# Mutating an antibody against an ABM domain-containing protein

The surface this antibody Fv covered on its target, an ABM domain-containing protein, spanned a helical stretch, a loop and the adjoining strands, mixing hydrophobic side chains with charged ones. All structures and binding effects described here were predicted by computation, not measured.

Target: MSVVRIVRFKADPADTEEMLVRRAAMVDVVRAKVPGLVEARLSRLEDGTWMDQWHYRTPEDAAAAVADADRHPEVRAAFALVTDPVGEMAEIVDVR

Starting antibody: VH: EVQLVESGGGLVQPGGSLRLSCAASGFKLKLLNMSWVRQAPGKGLEWVSVINMLGETKYADSVKGRFTISRHNSKNTLYLQMNSLRAEDTAVYYCARGIDDINVWGQGTTVTVSS VL: DIVMTQSPSFLSASVGDRVTITCRASQGVDDKNLAWYQQKPGKAPKLLIYAASSLQSGVPSRFSGSGSGTEFTLTISSLQPEDFATYYCQQYSINLIITFGQGTKLEIK

This is the structural model for those sequences.
């Protein structure tokens, strides 16, 4: 059963380029630890809120990804540019 | 230099409340997974609650609905609000950094629930 | 919920012995989410092994971890006097529930 972790967050618009650079490094580190990370898709909502969708092959992959993510300097560096992150898990029911 | 210091433990009657505090130094709580783990006298470790880096919280069934984990990022402090305390909540309560790789522990604060 | 059962509950061994402690899960767990801790009397626990087999920084190389699925082991290759302690395994599940084993008290003869 594949799942997606959906994280909504805010960031200073002036930090956008740096945030994307740091996010790329974070994704690389997490994927290396958790090969079941299929995709990390970042979207911007009309009100400026960011929505990051991390697709994992299994719920266990999603749990492993968050459990020690904060040990990695790349993860901490990316989240340092982020405010008010709110995460939730969802089951992926249909993909076309 | 990385340190967690718990406080707020004490003697309380059944049905009472306590708020435990855990002050962090040498790192920021804002971006980290944090746990409360307790140990009753002569017993093993029991997980109580977790707050992860995304702000999601979970509780052991034995405390769900009675305990609330929270953090105050500007004070760099983790909290455990304990309500409707029972004798079986008597334990040393450890503040801990991590979920499944807890690498920083406080020294614990003792909660005694007794009439 | 996943129940973690350690064996033995008590163990007595001599300095220099090879010691093995087993942790069995009531259902399969991801080895990336399995840890081992040491606790000495009056002290907070100390992380030894994370991700089933990864040695925590500063932990002596005589400690090692192995296993997957439902069975995990902690091995001390040559027991030292300072290894007198209680040892706990721990898992973390998809439901964000953390479970410790009941502990193994190691006494040194």
């Amino acid at each position: 059963m594949s799942v997606v972790r959906i994280v909504r967050f805010k960031a200073d618009p002036a930090d956008t380029e740096e945030m994307l650079v740091r996010r790329a490094a974070m994704v690389d580190v997490v994927r290396a630890k958790v090969p079941g990370l299929v995709e990390a898709r970042l979207s911007r909502l009309e009100d400026g809120t960011w929505m990051d969708q991390w697709h994992y092959r299994t719920p266990e992959d999603a749990a492993a990804a968050v459990a020690d993510a904060d040990r990695h300097p790349e993860v901490r560096a990316a989240f340092a540019l982020v405010t008010d992150p709110v995460g939730e898990m969802a089951e992926i029911v249909d993909v076309r | 230099e990385v340190q967690l210091v718990e406080s707020g433990g004490g003697l309380v009657q059944p049905g009472g409340s306590l708020r435990l505090s855990c002050a962090a130094s040498g790192f920021k709580l804002k971006l980290l997974n944090m746990s409360w783990v307790r140990q009753a006298p002569g017993k093993g470790l029991e997980w109580v609650s977790v707050i992860n880096m995304l702000g999601e919280t979970k509780y052991a069934d034995s405390v769900k609905g009675r305990f609330t984990i929270s953090r105050h990022n500007s004070k760099n402090t983790l909290y455990l609000q304990m309500n409707s305390l029972r004798a079986e909540d008597t334990a040393v309560y450890y503040c801990a950094r991590g979920i499944d790789d807890i690498n920083v522990w406080g020294q614990g604060t003792t909660v005694t629930v007794s009439s | 919920d996943i129940v973690m059962t350690q064996s033995p509950s008590f163990l007595s061994a001599s300095v220099g012995d090879r010691v093995t402690i087993t942790c069995r899960a009531s259902q399969g767990v991801d080895d990336k989410n399995l840890a081992w801790y040491q606790q000495k009397p009056g002290k907070a626990p100390k992380l030894l092994i994370y991700a089933a087999s990864s040695l925590q920084s500063g932990v002596p190389s005589r400690f090692s971890g192995s296993g997957s699925g439902t069975e995990f082991t902690l091995t001390i290759s040559s027991l030292q006097p300072e290894d007198f302690a209680t040892y706990y395994c721990q898992q973390y599940s998809i439901n964000l529930i953390i479970t410790f084993g009941q502990g193994t008290k190691l006494e040194i003869k």

Antibody residues are marked HC (heavy chain) or LC (light chain) and numbered sequentially along each chain; unmarked residues are the target's. Initially, HC CDR-H1 lay against D70 and F79, CDR-H2 reached across to R5, V7 and G87, and CDR-H3 met R71. Each trial mutated the incumbent, the best design so far, and was compared with it.

## Trial 1: HC L32F and HC L54I

With HC L32F and HC L54I, the design ranked far higher and became the incumbent. In CDR-H1, leucine had packed against D70, while phenylalanine also reached R76, plausibly because a flat ring lies well against arginine. In CDR-H2, HC I54 kept the contacts with R5, V7 and F79 and added a backbone hydrogen bond to G87. Either mutation, or both, could have supplied the gain.

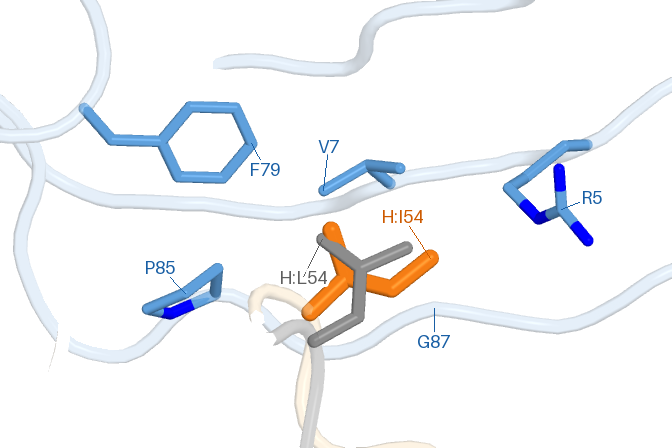
HC L54I beside R5, V7, F79 and G87, with the old side chain gray, the new one orange and target residues blue. Each close-up shows one of several predicted models, with close polar atoms joined by dashes; the text goes by what most predictions agree on, which may be fewer bonds.

## Trial 2: HC F32D

HC F32D made the modelled interface deteriorate sharply. Aspartate formed a salt bridge with R76, but gave up the ring's packing and put a negative charge near D70. The salt bridge apparently could not cover those costs.

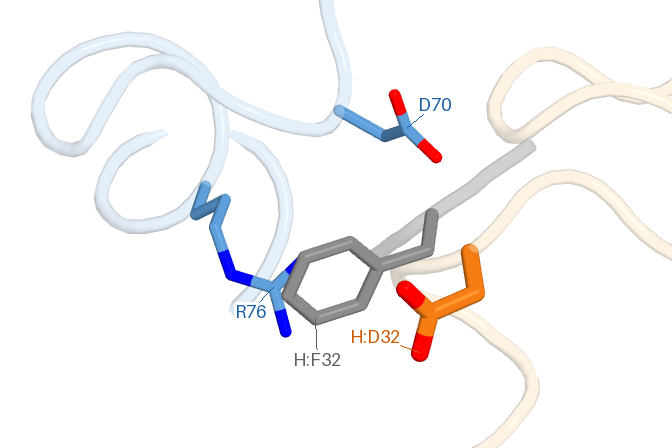
HC F32D with D70 and R76.

## Trial 3: HC L31I

HC L31I was inferior by the score. This CDR-H1 leucine had touched R76, F79 and A80, and isoleucine lost A80. Since the two are isomers, side-chain shape probably mattered here.

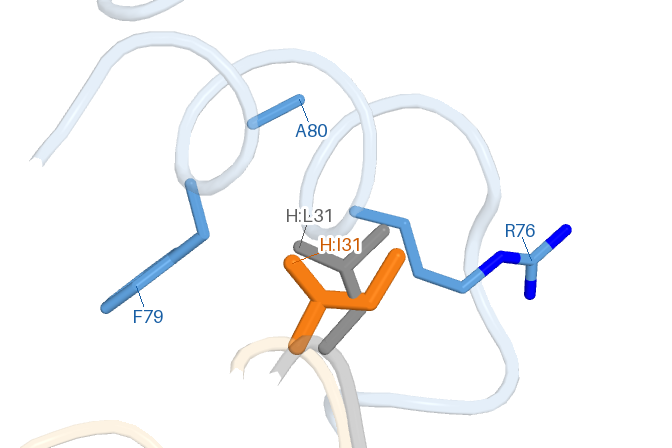
HC L31I with R76, F79 and A80.

## Trial 4: HC F32T

The HC F32T variant ranked lower. Threonine still packed against D70 but no longer reached R76. As it brought no charge, the result suggested that the ring's packing was valuable in itself.

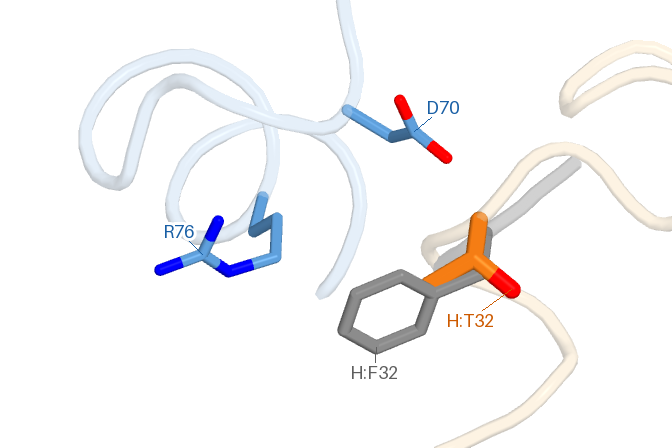
HC F32T with D70 and R76.

## Trial 5: HC G55R

HC G55R improved the modelled interface and was carried forward. The CDR-H2 glycine had only grazed P85, whereas arginine hydrogen-bonded to its backbone, a natural role for a long hydrogen-bond donor. HC K30 also gained a bond to the A80 backbone and HC E56 packed against R5, so the benefit may have been partly indirect.

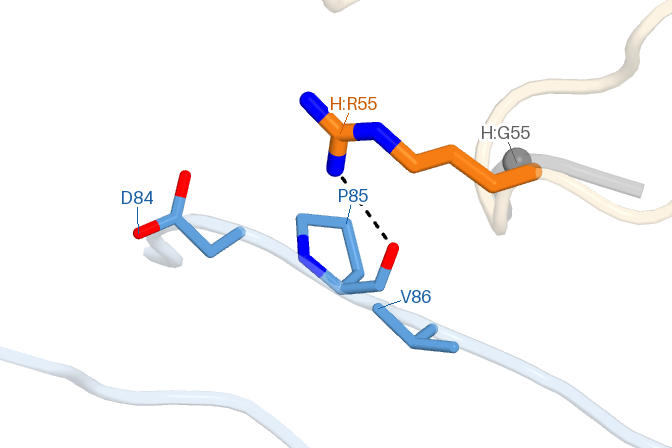
HC G55R with D84, P85 and V86.

## Trial 6: LC Y50E and LC I94M

Combining LC Y50E with LC I94M left the ranking about level, and the incumbent stayed. The framework tyrosine had packed against R71, while glutamate found no lasting contact. In CDR-L3, methionine exchanged faint contacts with E60 and A63 for packing on A64. The effects may have been small or may have cancelled.

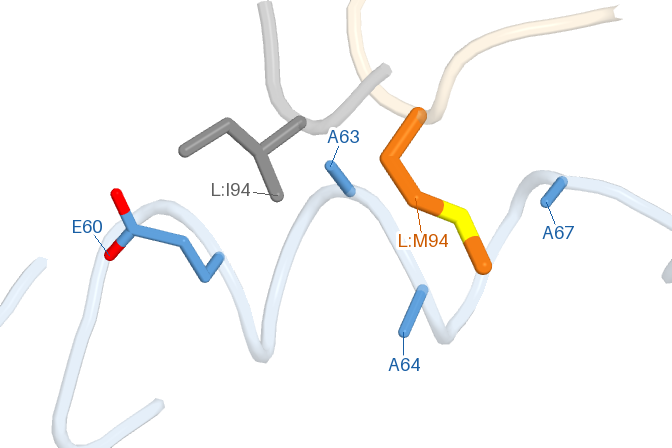
LC I94M with E60, A63, A64 and A67.

## Trial 7: HC F32E and HC E56T

HC F32E with HC E56T was markedly inferior by the score. Like aspartate, HC E32 traded the ring's packing for a salt bridge with R76. In CDR-H2, the short, neutral HC T56 lost both the salt bridge with R5 and the packing on R5 and G87. Both losses could have contributed, and a new salt bridge from HC R55 to D84 did not rescue the design.

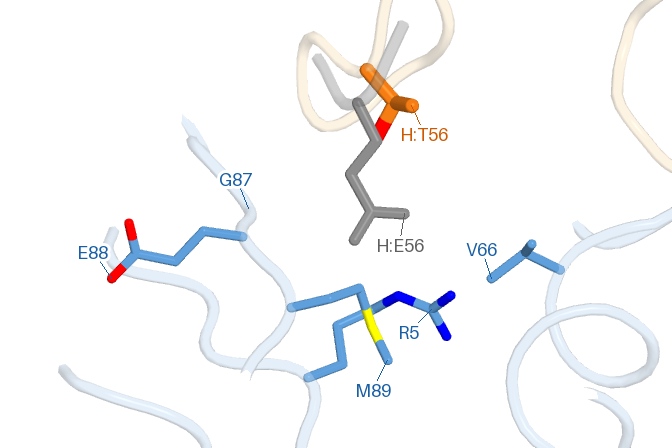
HC E56T with R5, V66 and G87.

## Trial 8: HC M53I

With HC M53I, the modelled interface deteriorated. The CDR-H2 methionine had spanned D70, V75 and F79, but isoleucine touched only F79. A long, flexible side chain seemed to suit this space better than a branched one.

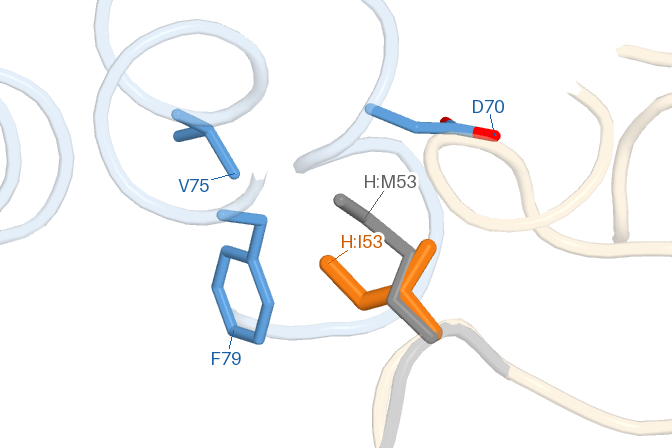
HC M53I with D70, V75 and F79.

## Trial 9: HC L31N and HC F32L

The pair HC L31N and HC F32L ranked far lower. Polar HC N31 kept F79 and reached P85 but lost R76 and A80, while HC L32 retained only D70. Neither position now packed against R76, a plausible cause of the drop.

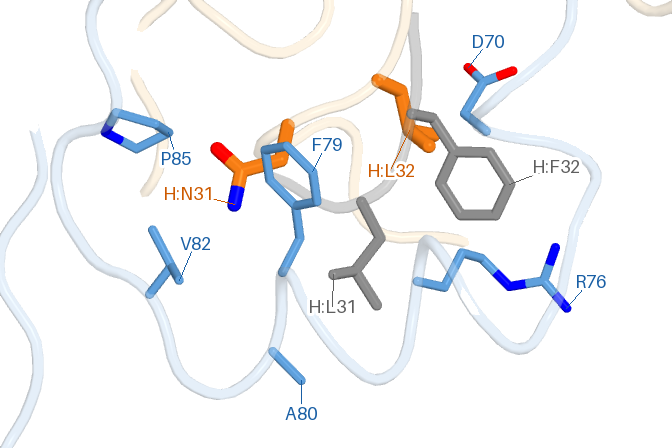
HC L31N and HC F32L with D70, R76, F79, A80 and P85.

## Trial 10: LC D30S

LC D30S made little difference to the score and was not kept. Neither side chain at this CDR-L1 position held a stable contact with the target, so removing the charge presumably disturbed little.

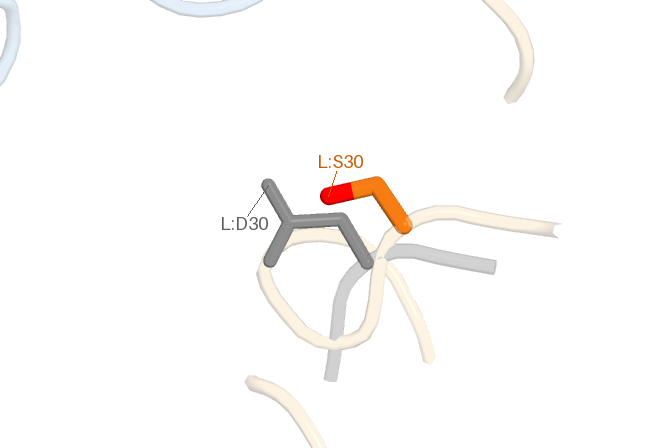
LC D30S, with no target residue near enough to be drawn.

## Trial 11: HC F32L and HC I99V

When HC F32L was paired with HC I99V, the modelled interface deteriorated greatly. Leucine again lost R76. In CDR-H3, valine, one carbon smaller than isoleucine, reduced the packing on A67 to a glancing touch. The trial could not separate these losses.

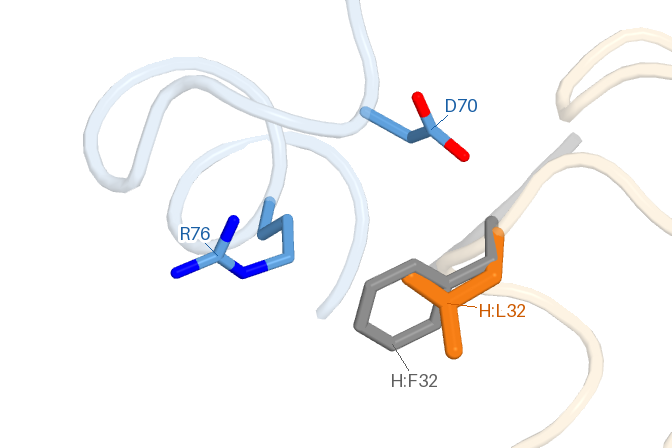
HC F32L with D70 and R76.

## Trial 12: HC I99L and LC I94L

HC I99L with LC I94L ranked about even with the incumbent, which remained. HC L99 preserved the packing on A67, and LC L94 settled more closely against E60 and A63. That extra contact at the edge brought no evident net benefit.

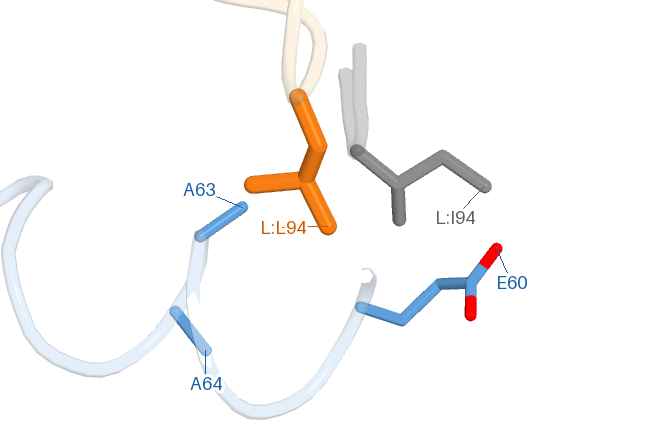
LC I94L with E60, A63 and A64.

## Trial 13: HC F32L and HC I54L

Together, HC F32L and HC I54L, which restored two starting residues, were far inferior by the score. HC L32 lost R76, and HC L54 stopped packing on G87. The backbone bond to G87 survived, so it did not require isoleucine. The bonds from HC K30 to A80 and HC R55 to P85 also vanished, suggesting that the pair helped seat their neighbours.

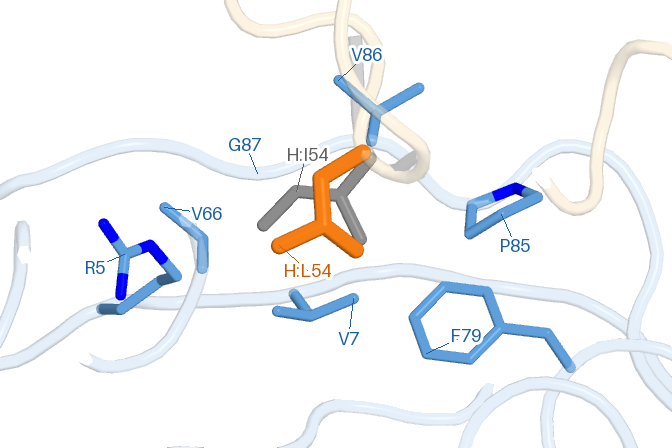
HC I54L with R5, V7, F79 and G87.

## Trial 14: HC F32Y and LC L96F

After HC F32Y and LC L96F, the score was essentially unchanged, and neither was kept. Tyrosine preserved the packing on D70 and R76 and added a hydrogen bond to R76. In CDR-L3, phenylalanine reached V66, where leucine had made no regular target contact. The result was consistent with either aromatic ring serving at HC position 32.

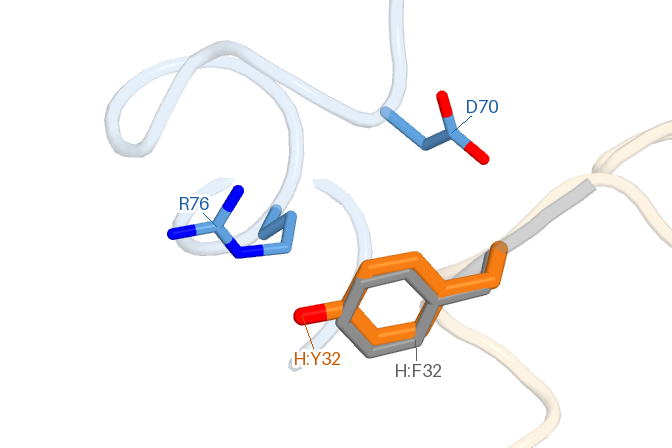
HC F32Y with D70 and R76.

## Trial 15: HC L31F and HC R55W

The design carrying HC L31F and HC R55W ranked lower. HC F31 touched the same three residues as leucine, but HC W55 merely brushed P85 and lost arginine's hydrogen bond. The bond from HC K30 to A80 also disappeared. The missing bonds offered one explanation, though a poor fit of the larger HC F31 remained possible.

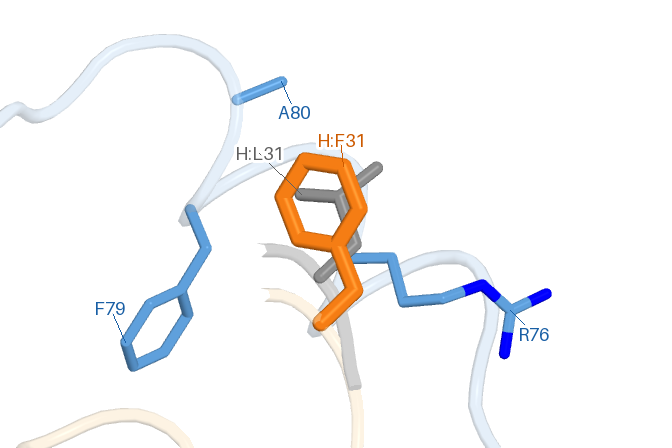
HC L31F with R76, F79 and A80.

## Trial 16: HC D100E and HC D101R

HC D100E plus HC D101R ranked far lower. The variant could not be placed reliably on the target, leaving its contacts unknown. In the incumbent's CDR-H3, HC D100 had lightly touched A67, D68 and R71, and HC D101 had formed a salt bridge with R71 despite lying near D70. Arginine there might have repelled R71, although the longer HC E100 could also have interfered.

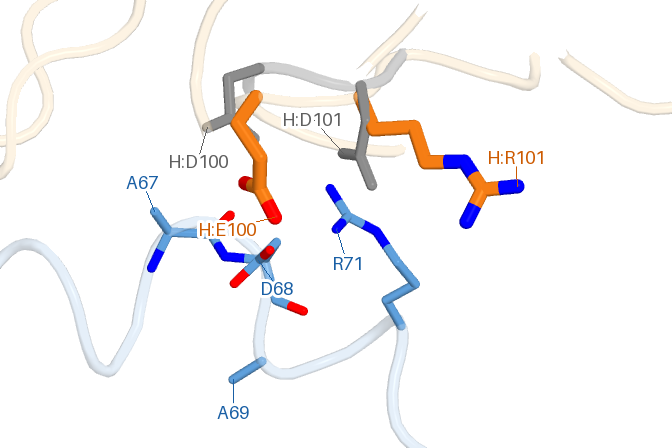
HC D100E and HC D101R laid onto the incumbent's pose, with A67, D68, A69 and R71.

## Trial 17: HC L29F and HC G98L

HC L29F with HC G98L was superior by the score and became the incumbent. Neither position, in CDR-H1 and CDR-H3 respectively, made sustained target contact before or after, so direct contacts did not explain the gain. The bulkier residues may have reshaped the loops: HC I99 now packed on D70 and R71, HC M53 exchanged V75 for A69, and HC D101 lost its salt bridge with R71.

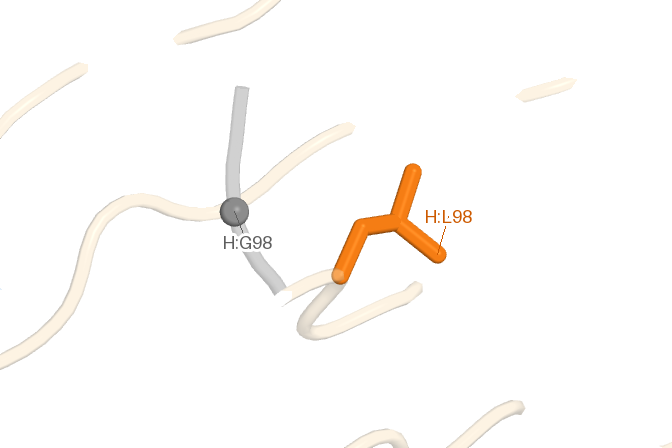
HC G98L, with no target residue near enough to be drawn.

## The resulting design

The best design carried HC L29F, L32F, L54I, G55R and G98L, and ranked far higher than the start, with a confidently predicted interface.

Final antibody: VH: EVQLVESGGGLVQPGGSLRLSCAASGFKFKLFNMSWVRQAPGKGLEWVSVINMIRETKYADSVKGRFTISRHNSKNTLYLQMNSLRAEDTAVYYCARLIDDINVWGQGTTVTVSS VL: DIVMTQSPSFLSASVGDRVTITCRASQGVDDKNLAWYQQKPGKAPKLLIYAASSLQSGVPSRFSGSGSGTEFTLTISSLQPEDFATYYCQQYSINLIITFGQGTKLEIK

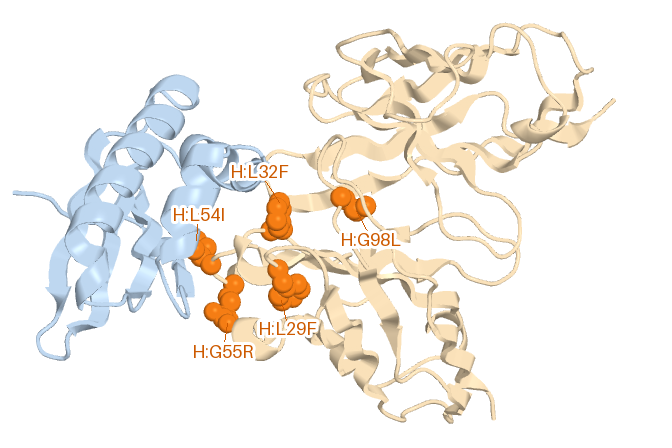
The whole final complex, with the target pale blue, the antibody pale orange and side chains that differ from the start as orange spheres.

## What this target wants from a binder

The predictions favored close packing around D70, R76 and F79: an aromatic ring at HC 32, leucine at HC 31 and flexible methionine at HC 53. Toward the strands, they favored hydrophobic HC I54 over R5, V7 and F79, with its backbone bonded to G87, and arginine at HC 55 to reach the P85 backbone. Acidic HC E56 complemented R5, though its contribution was never isolated.

Around R71, the final model placed hydrophobic HC I99 and a salt bridge from HC D100, while LC Y92 and LC L96 covered A67. Larger hydrophobic residues at HC 29 and HC 98 were favored as a pair, perhaps as loop supports.

The predictions argued against acidic or small residues at HC 32, even those that formed a salt bridge with R76, and against isoleucine at HC 31 or HC 53. Evidence from paired mutations also cautioned against leucine at HC 32, losing the hydrogen bond at HC 55 and placing a positive charge at HC 101. The light-chain mutations tried offered no clear predicted gain.